Mutational analysis of a nanobody against a YlbF family regulator

Target, a YlbF family regulator from Chloroflexota (possibly one domain of it): MNDQVNEDIEIASSSIVKQSARDFAAAIAETPQFKAFEQAAYAFRNDQAAQQAMQALQQKQQSLRPLMQLNALNNIQREELLELQSAFTSQPVVQEYFSAQVELTTLCQALGDELSGAIGLNYAAACVASCCG

Starting nanobody: QVQLVESGGGLVQAGGSLRLSCAASGATIEFITMTWFRQAPGKEREFVAAVASVPGFPTYLPSVKGRFTISRDNAKNTVYLQMSSLKPEDTAVYYCGGSWDPFGAVTLDFDYWGQGTQVTVSS

Structure prediction before any mutation:
């Protein structure tokens, strides 16, 4: 409402809003959730066994995708896929990375909901479409 | 091809319990990560719980940890969400999703998803 600027309500400049966003991001970066995610992501990316297991699983899933979509795996293919899934998902570094990702994503979604409630706008949808893109 | 059908929702008073079911057809859930997520009116989709094919991998939204339990029954090709100590803020449509990539469960990037089941918790 450009004609409805109230003298008692100050319109924040673009630079003030951007600084507030940077302050918010800095606060997120100091949360235990963000720090745990950074540590877990680093550990996962640098764990050779976890990376090799991920690659082996992805390659097998890709080669078997048509058969899996048709529910047509034979017993040998089924067992091989289960072994690769277990070899990947059972590693502590993988489990920690997954859990840390959930914790961080949950925090960010809760913060987005808080902002959306305060301004009466679906902030996460607006952010994805305009401010983050 | 693959279809997921949620059921078990309803109206319940705060402190009550519900058990949600997600029945899969067209493919076995044995090889995919199964996830419950929810969406309340005017809010974004929110991860609730996920389970992979291996033991010890269940992960939960912090606010439901200790109150909700995800489980799977591969023989019935079904995943469950046992909800207890329900609160009004748990009111939402609950969906199940399936993803071949375990990490897609957290980002809600599913290969398959259902139509949802309504859970309403009255105060």
């Amino acid at each position: 409402m450009n004609d409805q600027v109230n003298e008692d309500i100050e319109i924040a400049s673009s630079s003030i809003v951007k600084q507030s966003a940077r302050d918010f991001a800095a606060a997120i970066a100091e949360t235990p959730q963000f720090k745990a995610f950074e540590q877990a992501a680093y550990a996962f990316r640098n764990d050779q066994a976890a990376q090799q297991a991920m690659q082996a699983l992805q390659q097998k899933q890709q080669s078997l995708r048509p058969l899996m979509q048709l529910n047509a795996l034979n017993n040998i293919q089924r067992e091989e896929l289960l072994e690769l899934q277990s070899a990947f998902t059972s590693q502590p570094v993988v489990q920690e990375y997954f859990s840390a990702q959930v914790e961080l994503t949950t925090l960010c979604q809760a913060l987005g909901d808080e902002l959306s409630g305060a301004i009466g706008l679906n902030y996460a949808a607006a952010c994805v479409a305009s401010c983050c893109g | 091809q693959v279809q997921l059908v949620e059921s078990g929702g309803g109206l319940v008073q705060a402190g009550g319990s519900l058990r949600l079911s997600c029945a899969a057809s067209g493919a076995t859930i044995e090889f995919i990560t199964m996830t419950w997520f929810r969406q309340a009116p005017g809010k974004e989709r929110e991860f609730v719980a996920a389970v992979a094919s291996v033991p010890g991998f269940p992960t939960y939204l912090p606010s439901v940890k200790g109150r909700f339990t995800i489980s799977r029954d591969n023989a019935k090709n079904t995943v469950y969400l046992q909800m207890s100590s329900l609160k009004p803020e748990d009111t939402a449509v609950y969906y199940c999703g399936g993803s071949w990539d375990p990490f897609g469960a957290v980002t809600l990037d599913f290969d398959y998803w259902g139509q949802g089941t309504q859970v309403t918790v009255s105060s």

The site is largely helical. It includes an aromatic group of target residues (F44, F88, Y97 and F98), the leucines L81 and L82, and polar residues such as Q85, S86, T89 and S90. All structures and binding effects here are model predictions, not experimental findings.

Numbering runs sequentially along each chain rather than by an antibody scheme, and residues belong to the nanobody unless assigned to the target. Each mutant is built on and compared with the reference, the best design so far. The first reference is the starting nanobody, whose binding position the model cannot establish.

1. F103P, in CDR3, is disfavored by the calculation. Proline removes an aromatic ring and restricts the backbone, but neither design is placed reliably, so no particular contact explains the result.

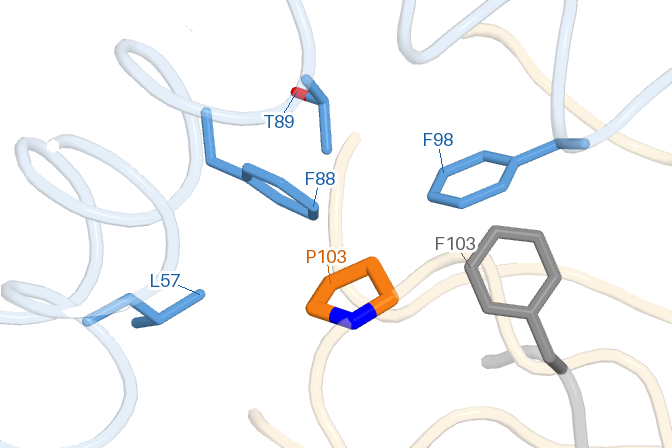
F103P near target L57, F88, T89 and F98, with the old binder laid onto the new pose, the old side chain gray, the new one orange and target residues blue. Throughout, dashed lines are the polar contacts of just the one model drawn; the text goes by what most predictions agree on, which may be fewer bonds.

2. A50Q, in CDR2, is predicted to be tolerated. The longer, polar side chain leaves the binding position unresolved, and the reference stays.

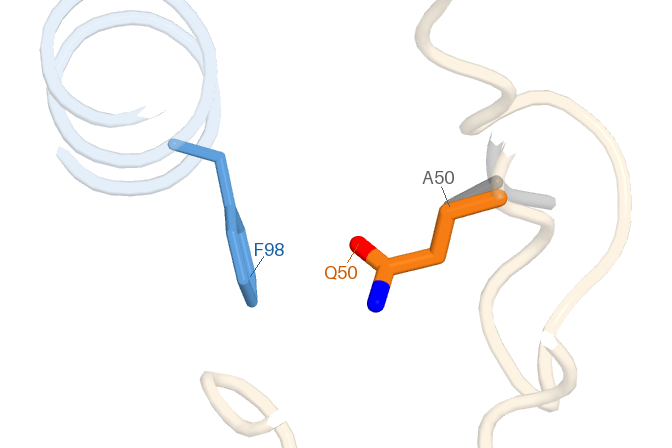
A50Q beside target F98.

3. For W100Y, in CDR3, the predicted effect is neutral. One aromatic residue replaces another without yielding a defined interface, and tryptophan is kept.

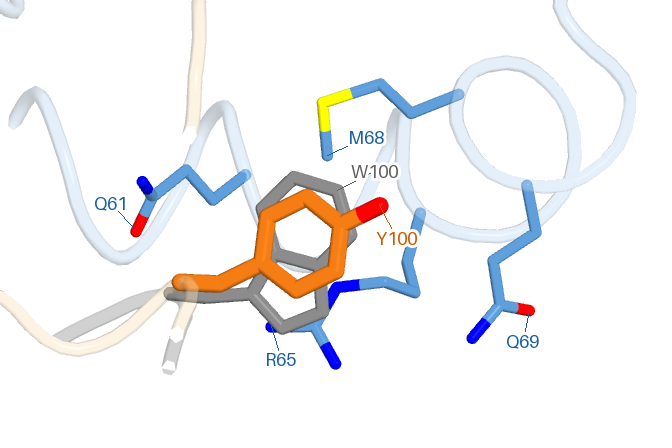
W100Y with target Q61, R65, M68 and Q69.

4. F57I and T59V together make no appreciable difference to the prediction. These CDR2 mutations trade a ring and a hydroxyl for branched aliphatic groups. The complex remains uncertain, and neither is carried forward.

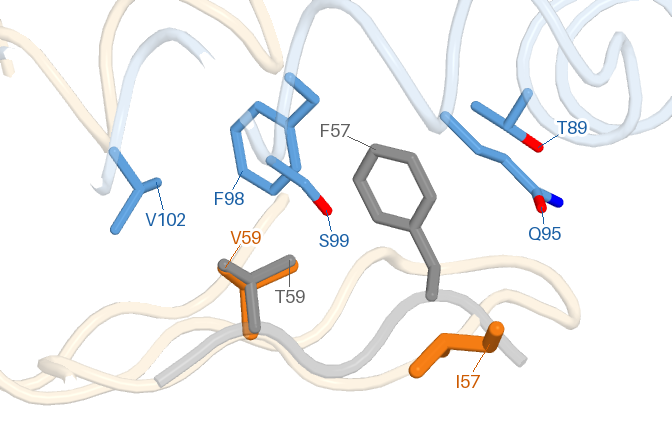
F57I and T59V with target T89, Q95, F98, S99 and V102.

5. I32G, in CDR1, is expected to hurt. Glycine removes a hydrophobic side chain and may loosen the loop, although there are no dependable contacts against which to check this.

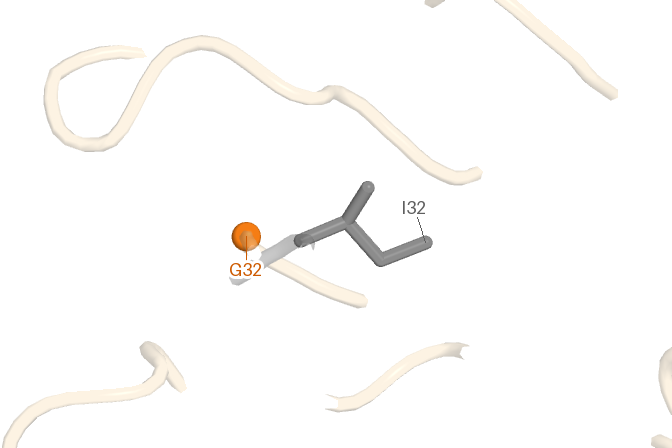
I32G, with no target residue close enough to draw.

6. P102S, in CDR3, is predicted to be neutral. Relaxing the backbone and adding a hydroxyl does not settle the nanobody on the target, so proline stays.

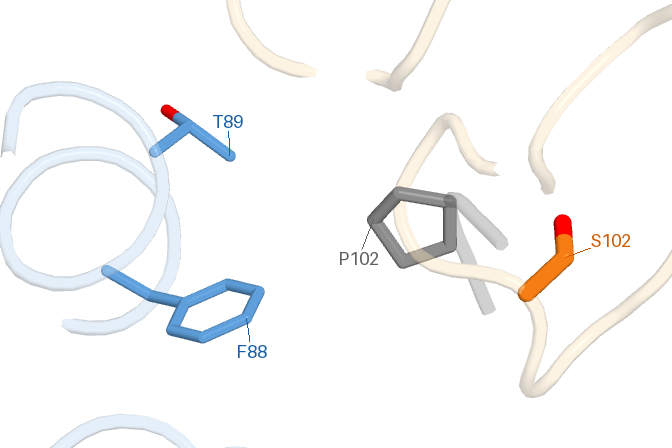
P102S near target F88 and T89.

7. F31L, in CDR1, is favored by the calculation. A well-defined complex now appears, in which L31 lies against target R78, L81 and L82 and its backbone hydrogen-bonds to target Q85. A smaller, flexible aliphatic side chain probably fits this leucine-rich patch better than a rigid ring. This mutant becomes the reference.

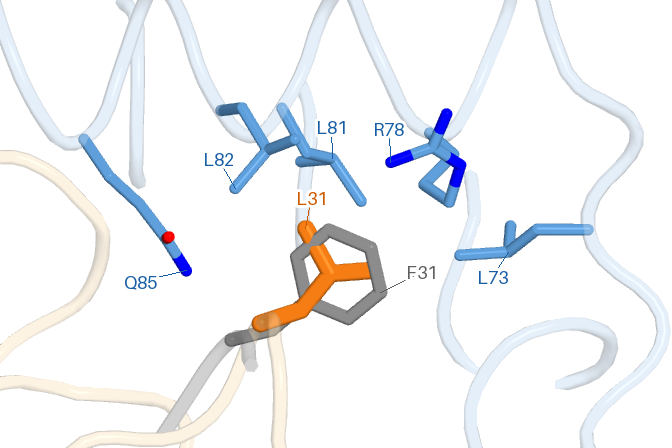
F31L among target L73, R78, L81, L82 and Q85.

8. The combination of F57W and F103Y is predicted to be damaging. In the reference, F57 of CDR2 rests against target T89, Q95 and F98, while F103 of CDR3 sits among target F44, F88, Y97 and F98. The mutant has no reliable placement. The larger indole may crowd its neighbors, or the new hydroxyl may suit the aromatic group poorly; the two effects cannot be separated.

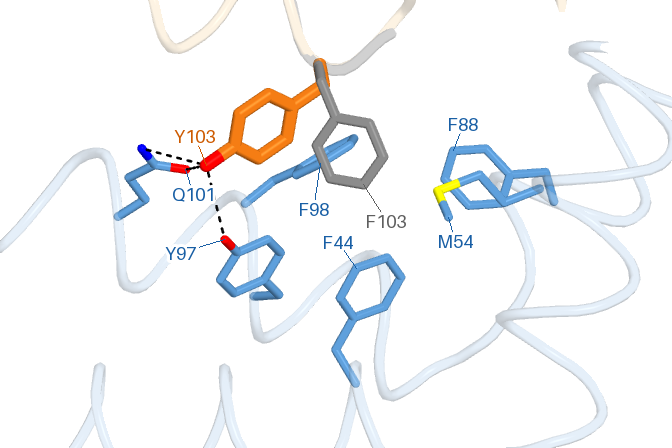
F103Y with target F44, M54, F88, Y97, F98 and Q101.

9. For L31F with S53A, the predicted effect is negative. The first mutation restores the original CDR1 ring, and the second removes a CDR2 hydroxyl from a residue that hydrogen-bonds to target Q85. The complex again becomes uncertain. Since the reversion alone would recreate the starting nanobody, the result says little about S53 itself.

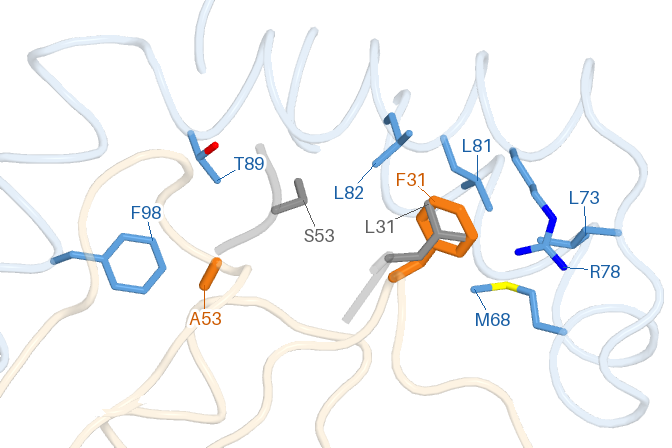
L31F and S53A with target M68, L73, R78, L81, L82, T89 and F98.

10. A52F and P55V, both in CDR2, are together predicted to be advantageous. A52 only grazes target T89, whereas F52 lies against both T89 and F98 of the target. V55 keeps little of the proline's contact with target S86, and neighboring V54 gains contact with target L82. The added aromatic surface is a plausible source of the gain, though it is not tested alone. Both mutations enter the reference.

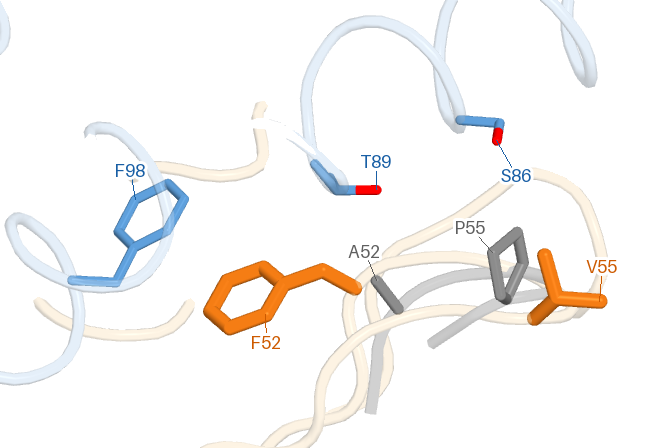
A52F and P55V with target S86, T89 and F98.

11. Y112T, at the end of CDR3, is strongly disfavored by the calculation. Y112 makes no persistent contact with the target, yet the mutant loses its defined binding position. Direct contacts do not explain this; the tyrosine may support the shape of the loop.

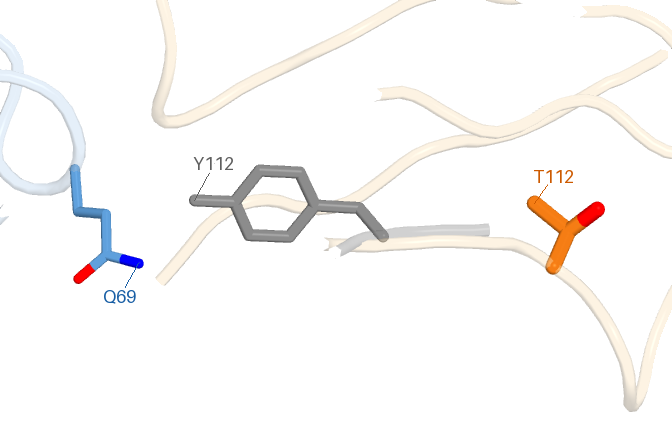
Y112T near target Q69, with the mutant laid onto the earlier design's pose.

12. L31F combined with F52A is expected to hurt greatly. In the reference, L31 meets target L81 and L82 and hydrogen-bonds through its backbone to target Q85, while F52 covers target T89 and F98. With both reverted, the model can no longer place the nanobody. This agrees with mutants 7 and 10 but does not apportion the loss.

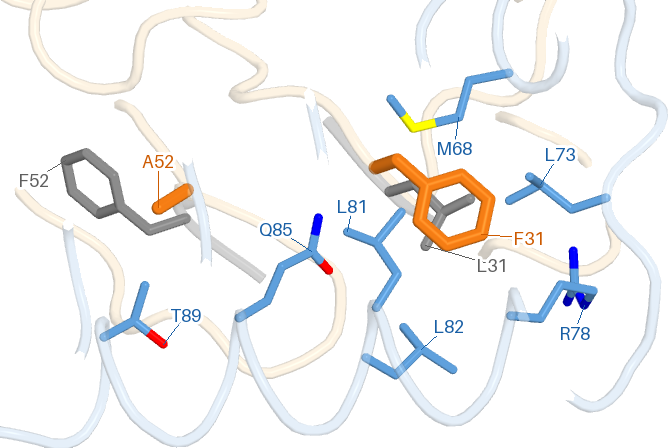
L31F and F52A with target M68, L73, R78, L81, L82, Q85 and T89.

13. For V55S, in CDR2, the predicted effect is strongly positive. Valine only brushes target S86, whereas serine hydrogen-bonds to target T89 and fits against T89 and S90 of the same helix. A small polar residue appears to suit this hydroxyl-rich surface better than valine does. Elsewhere, A50, V54 and F103 gain contact with target F98, S86 and Q101, respectively. F103 leaves target F44, V106 leaves target V102, and framework K43 loses a salt bridge to target D113. The mutant becomes the reference.

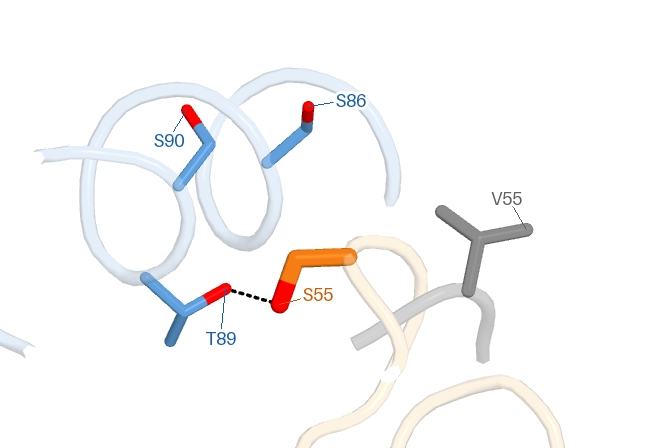
V55S beside target S86, T89 and S90.

14. V54Y with F103I is predicted to be severely damaging. In CDR2, tyrosine reaches the same target residues as valine, L82 and S86. In CDR3, F103 contacts target F88, Y97, F98 and Q101, but isoleucine retains only F98. A50, T59 and A105 also lose target F98, although P102 gains target L57 and F98 and P62 gains target E103. Poorer filling of the aromatic group is a likely cause, but bulk at position 54 may contribute.

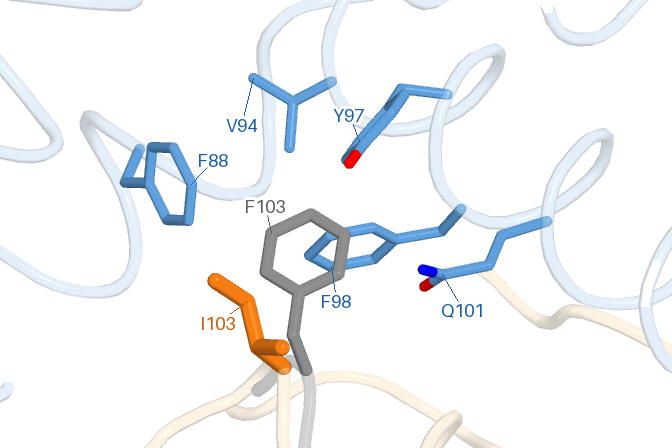
F103I with target F88, V94, Y97, F98 and Q101.

15. T33N and V54G are together expected to help. Position 33, in CDR1, has no lasting target contact with either side chain. Glycine gives up the valine's packing and only skims target L82, Q85 and S86. Hydrogen bonds form from T28 to target N71 and from T59 to target S99, and P62 meets target E103. G26 loses its backbone bond to target N71, and A50 and T59 lose target F98. Glycine may let CDR2 settle differently, but neither mutation can be credited alone. Both join the reference.

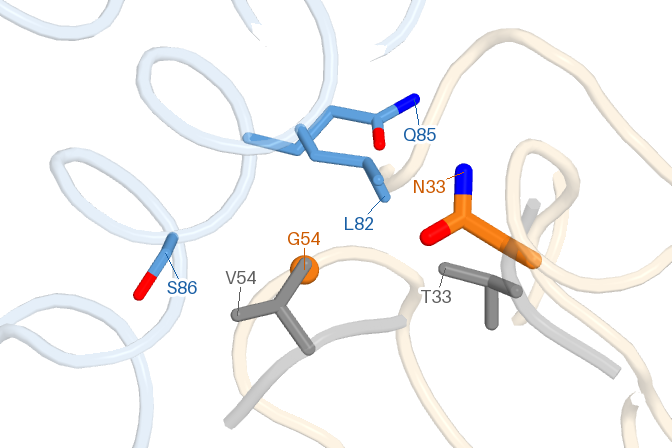
T33N and V54G with target L82, Q85 and S86.

16. G54Y paired with V106P is heavily disfavored by the calculation. Tyrosine adds contact with target L82 and S86, and in CDR3 proline keeps the valine's partners, target F98, Q101 and V102. However, S53 loses its backbone hydrogen bond to target T89, and S55 no longer fits against target T89 and S90. The large ring may displace CDR2, although proline could also strain CDR3.

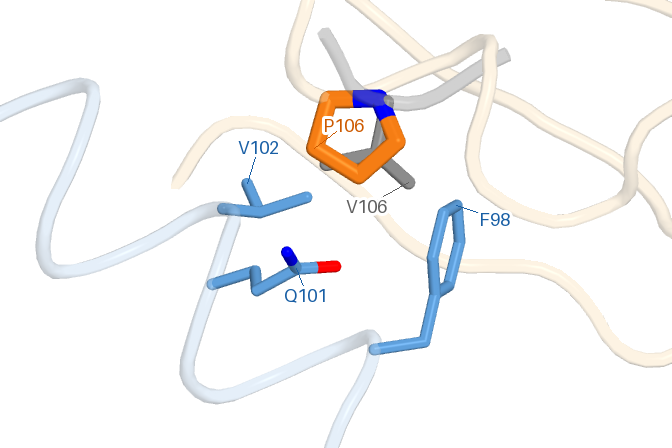
V106P with target F98, Q101 and V102.

17. S99T, in CDR3, is predicted to be tolerated. Neither side chain engages the target consistently, so the extra methyl group has no evident role and is not retained.

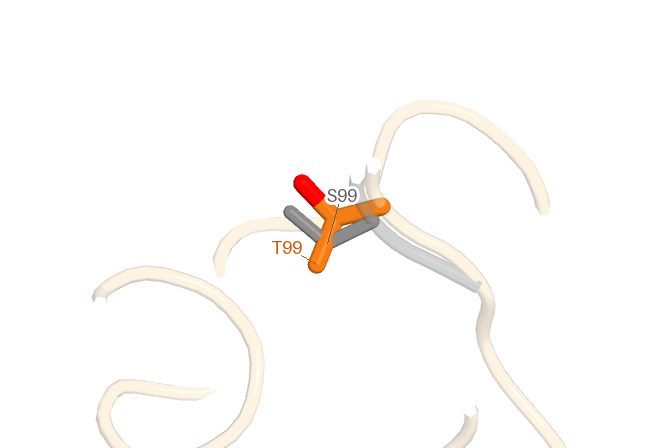
S99T, with no target residue within drawing range.

18. For G54Q, in CDR2, the predicted effect is negative. Glutamine lies against target L82 and S86, which glycine only skims, and L31, T59 and P102 gain contact with target L81, V102 and T89, respectively. Yet hydrogen bonds are lost from T28 to target N71, from the S53 backbone to target T89, and from T59 to target S99. Taken with the tyrosine mutants, this suggests that a large side chain here costs more in the surrounding fit than it gains in packing.

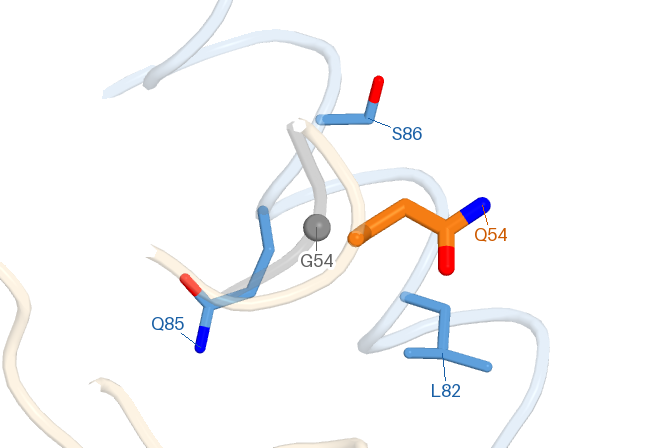
G54Q with target L82, Q85 and S86.

The best design is mutant 15, which carries F31L, T33N, A52F, V54G and P55S. It has a well-defined modelled interface and is strongly favored over the starting nanobody by the calculation.

Final nanobody: QVQLVESGGGLVQAGGSLRLSCAASGATIELINMTWFRQAPGKEREFVAAVFSGSGFPTYLPSVKGRFTISRDNAKNTVYLQMSSLKPEDTAVYYCGGSWDPFGAVTLDFDYWGQGTQVTVSS

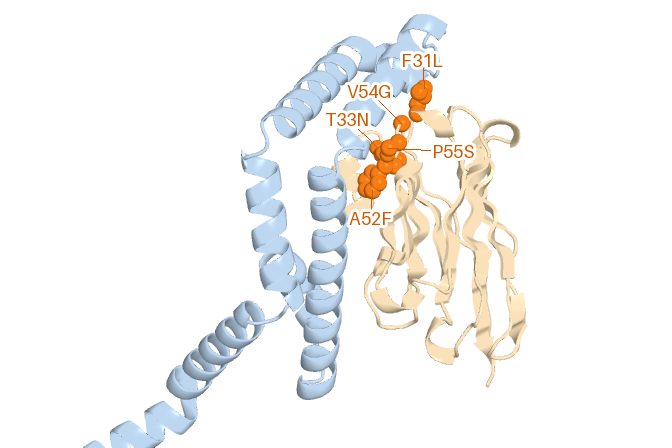
The final complex, with the target pale blue, the nanobody pale orange and the side chains that differ from the start as orange spheres.

The predictions favor a hydrophobic center with polar contacts around it. F103 sits among target F44, M54, F88, Y97 and F98, while F52, P102 and V106 also gather around target F98. Phenylalanine is present at both 52 and 103 in the best design, and every mutant that replaces either is disfavored, though mostly alongside a second mutation. Position 31 favors leucine over phenylalanine against target R78 and L82, next to a salt bridge from E30 to target R78.

Along the target's polar stretch from Q85 to S90, the predictions favor small CDR2 residues: serine at 55 for hydrogen bonding to target T89, and glycine at 54, beside the hydrogen bonds of S53. T28 and T59 add hydrogen bonds to target N71 and S99. The calculation argues against large side chains at 54, a return to phenylalanine at 31, and replacing I32 with glycine or Y112 with threonine, even though neither of those residues contacts the target steadily in the final model.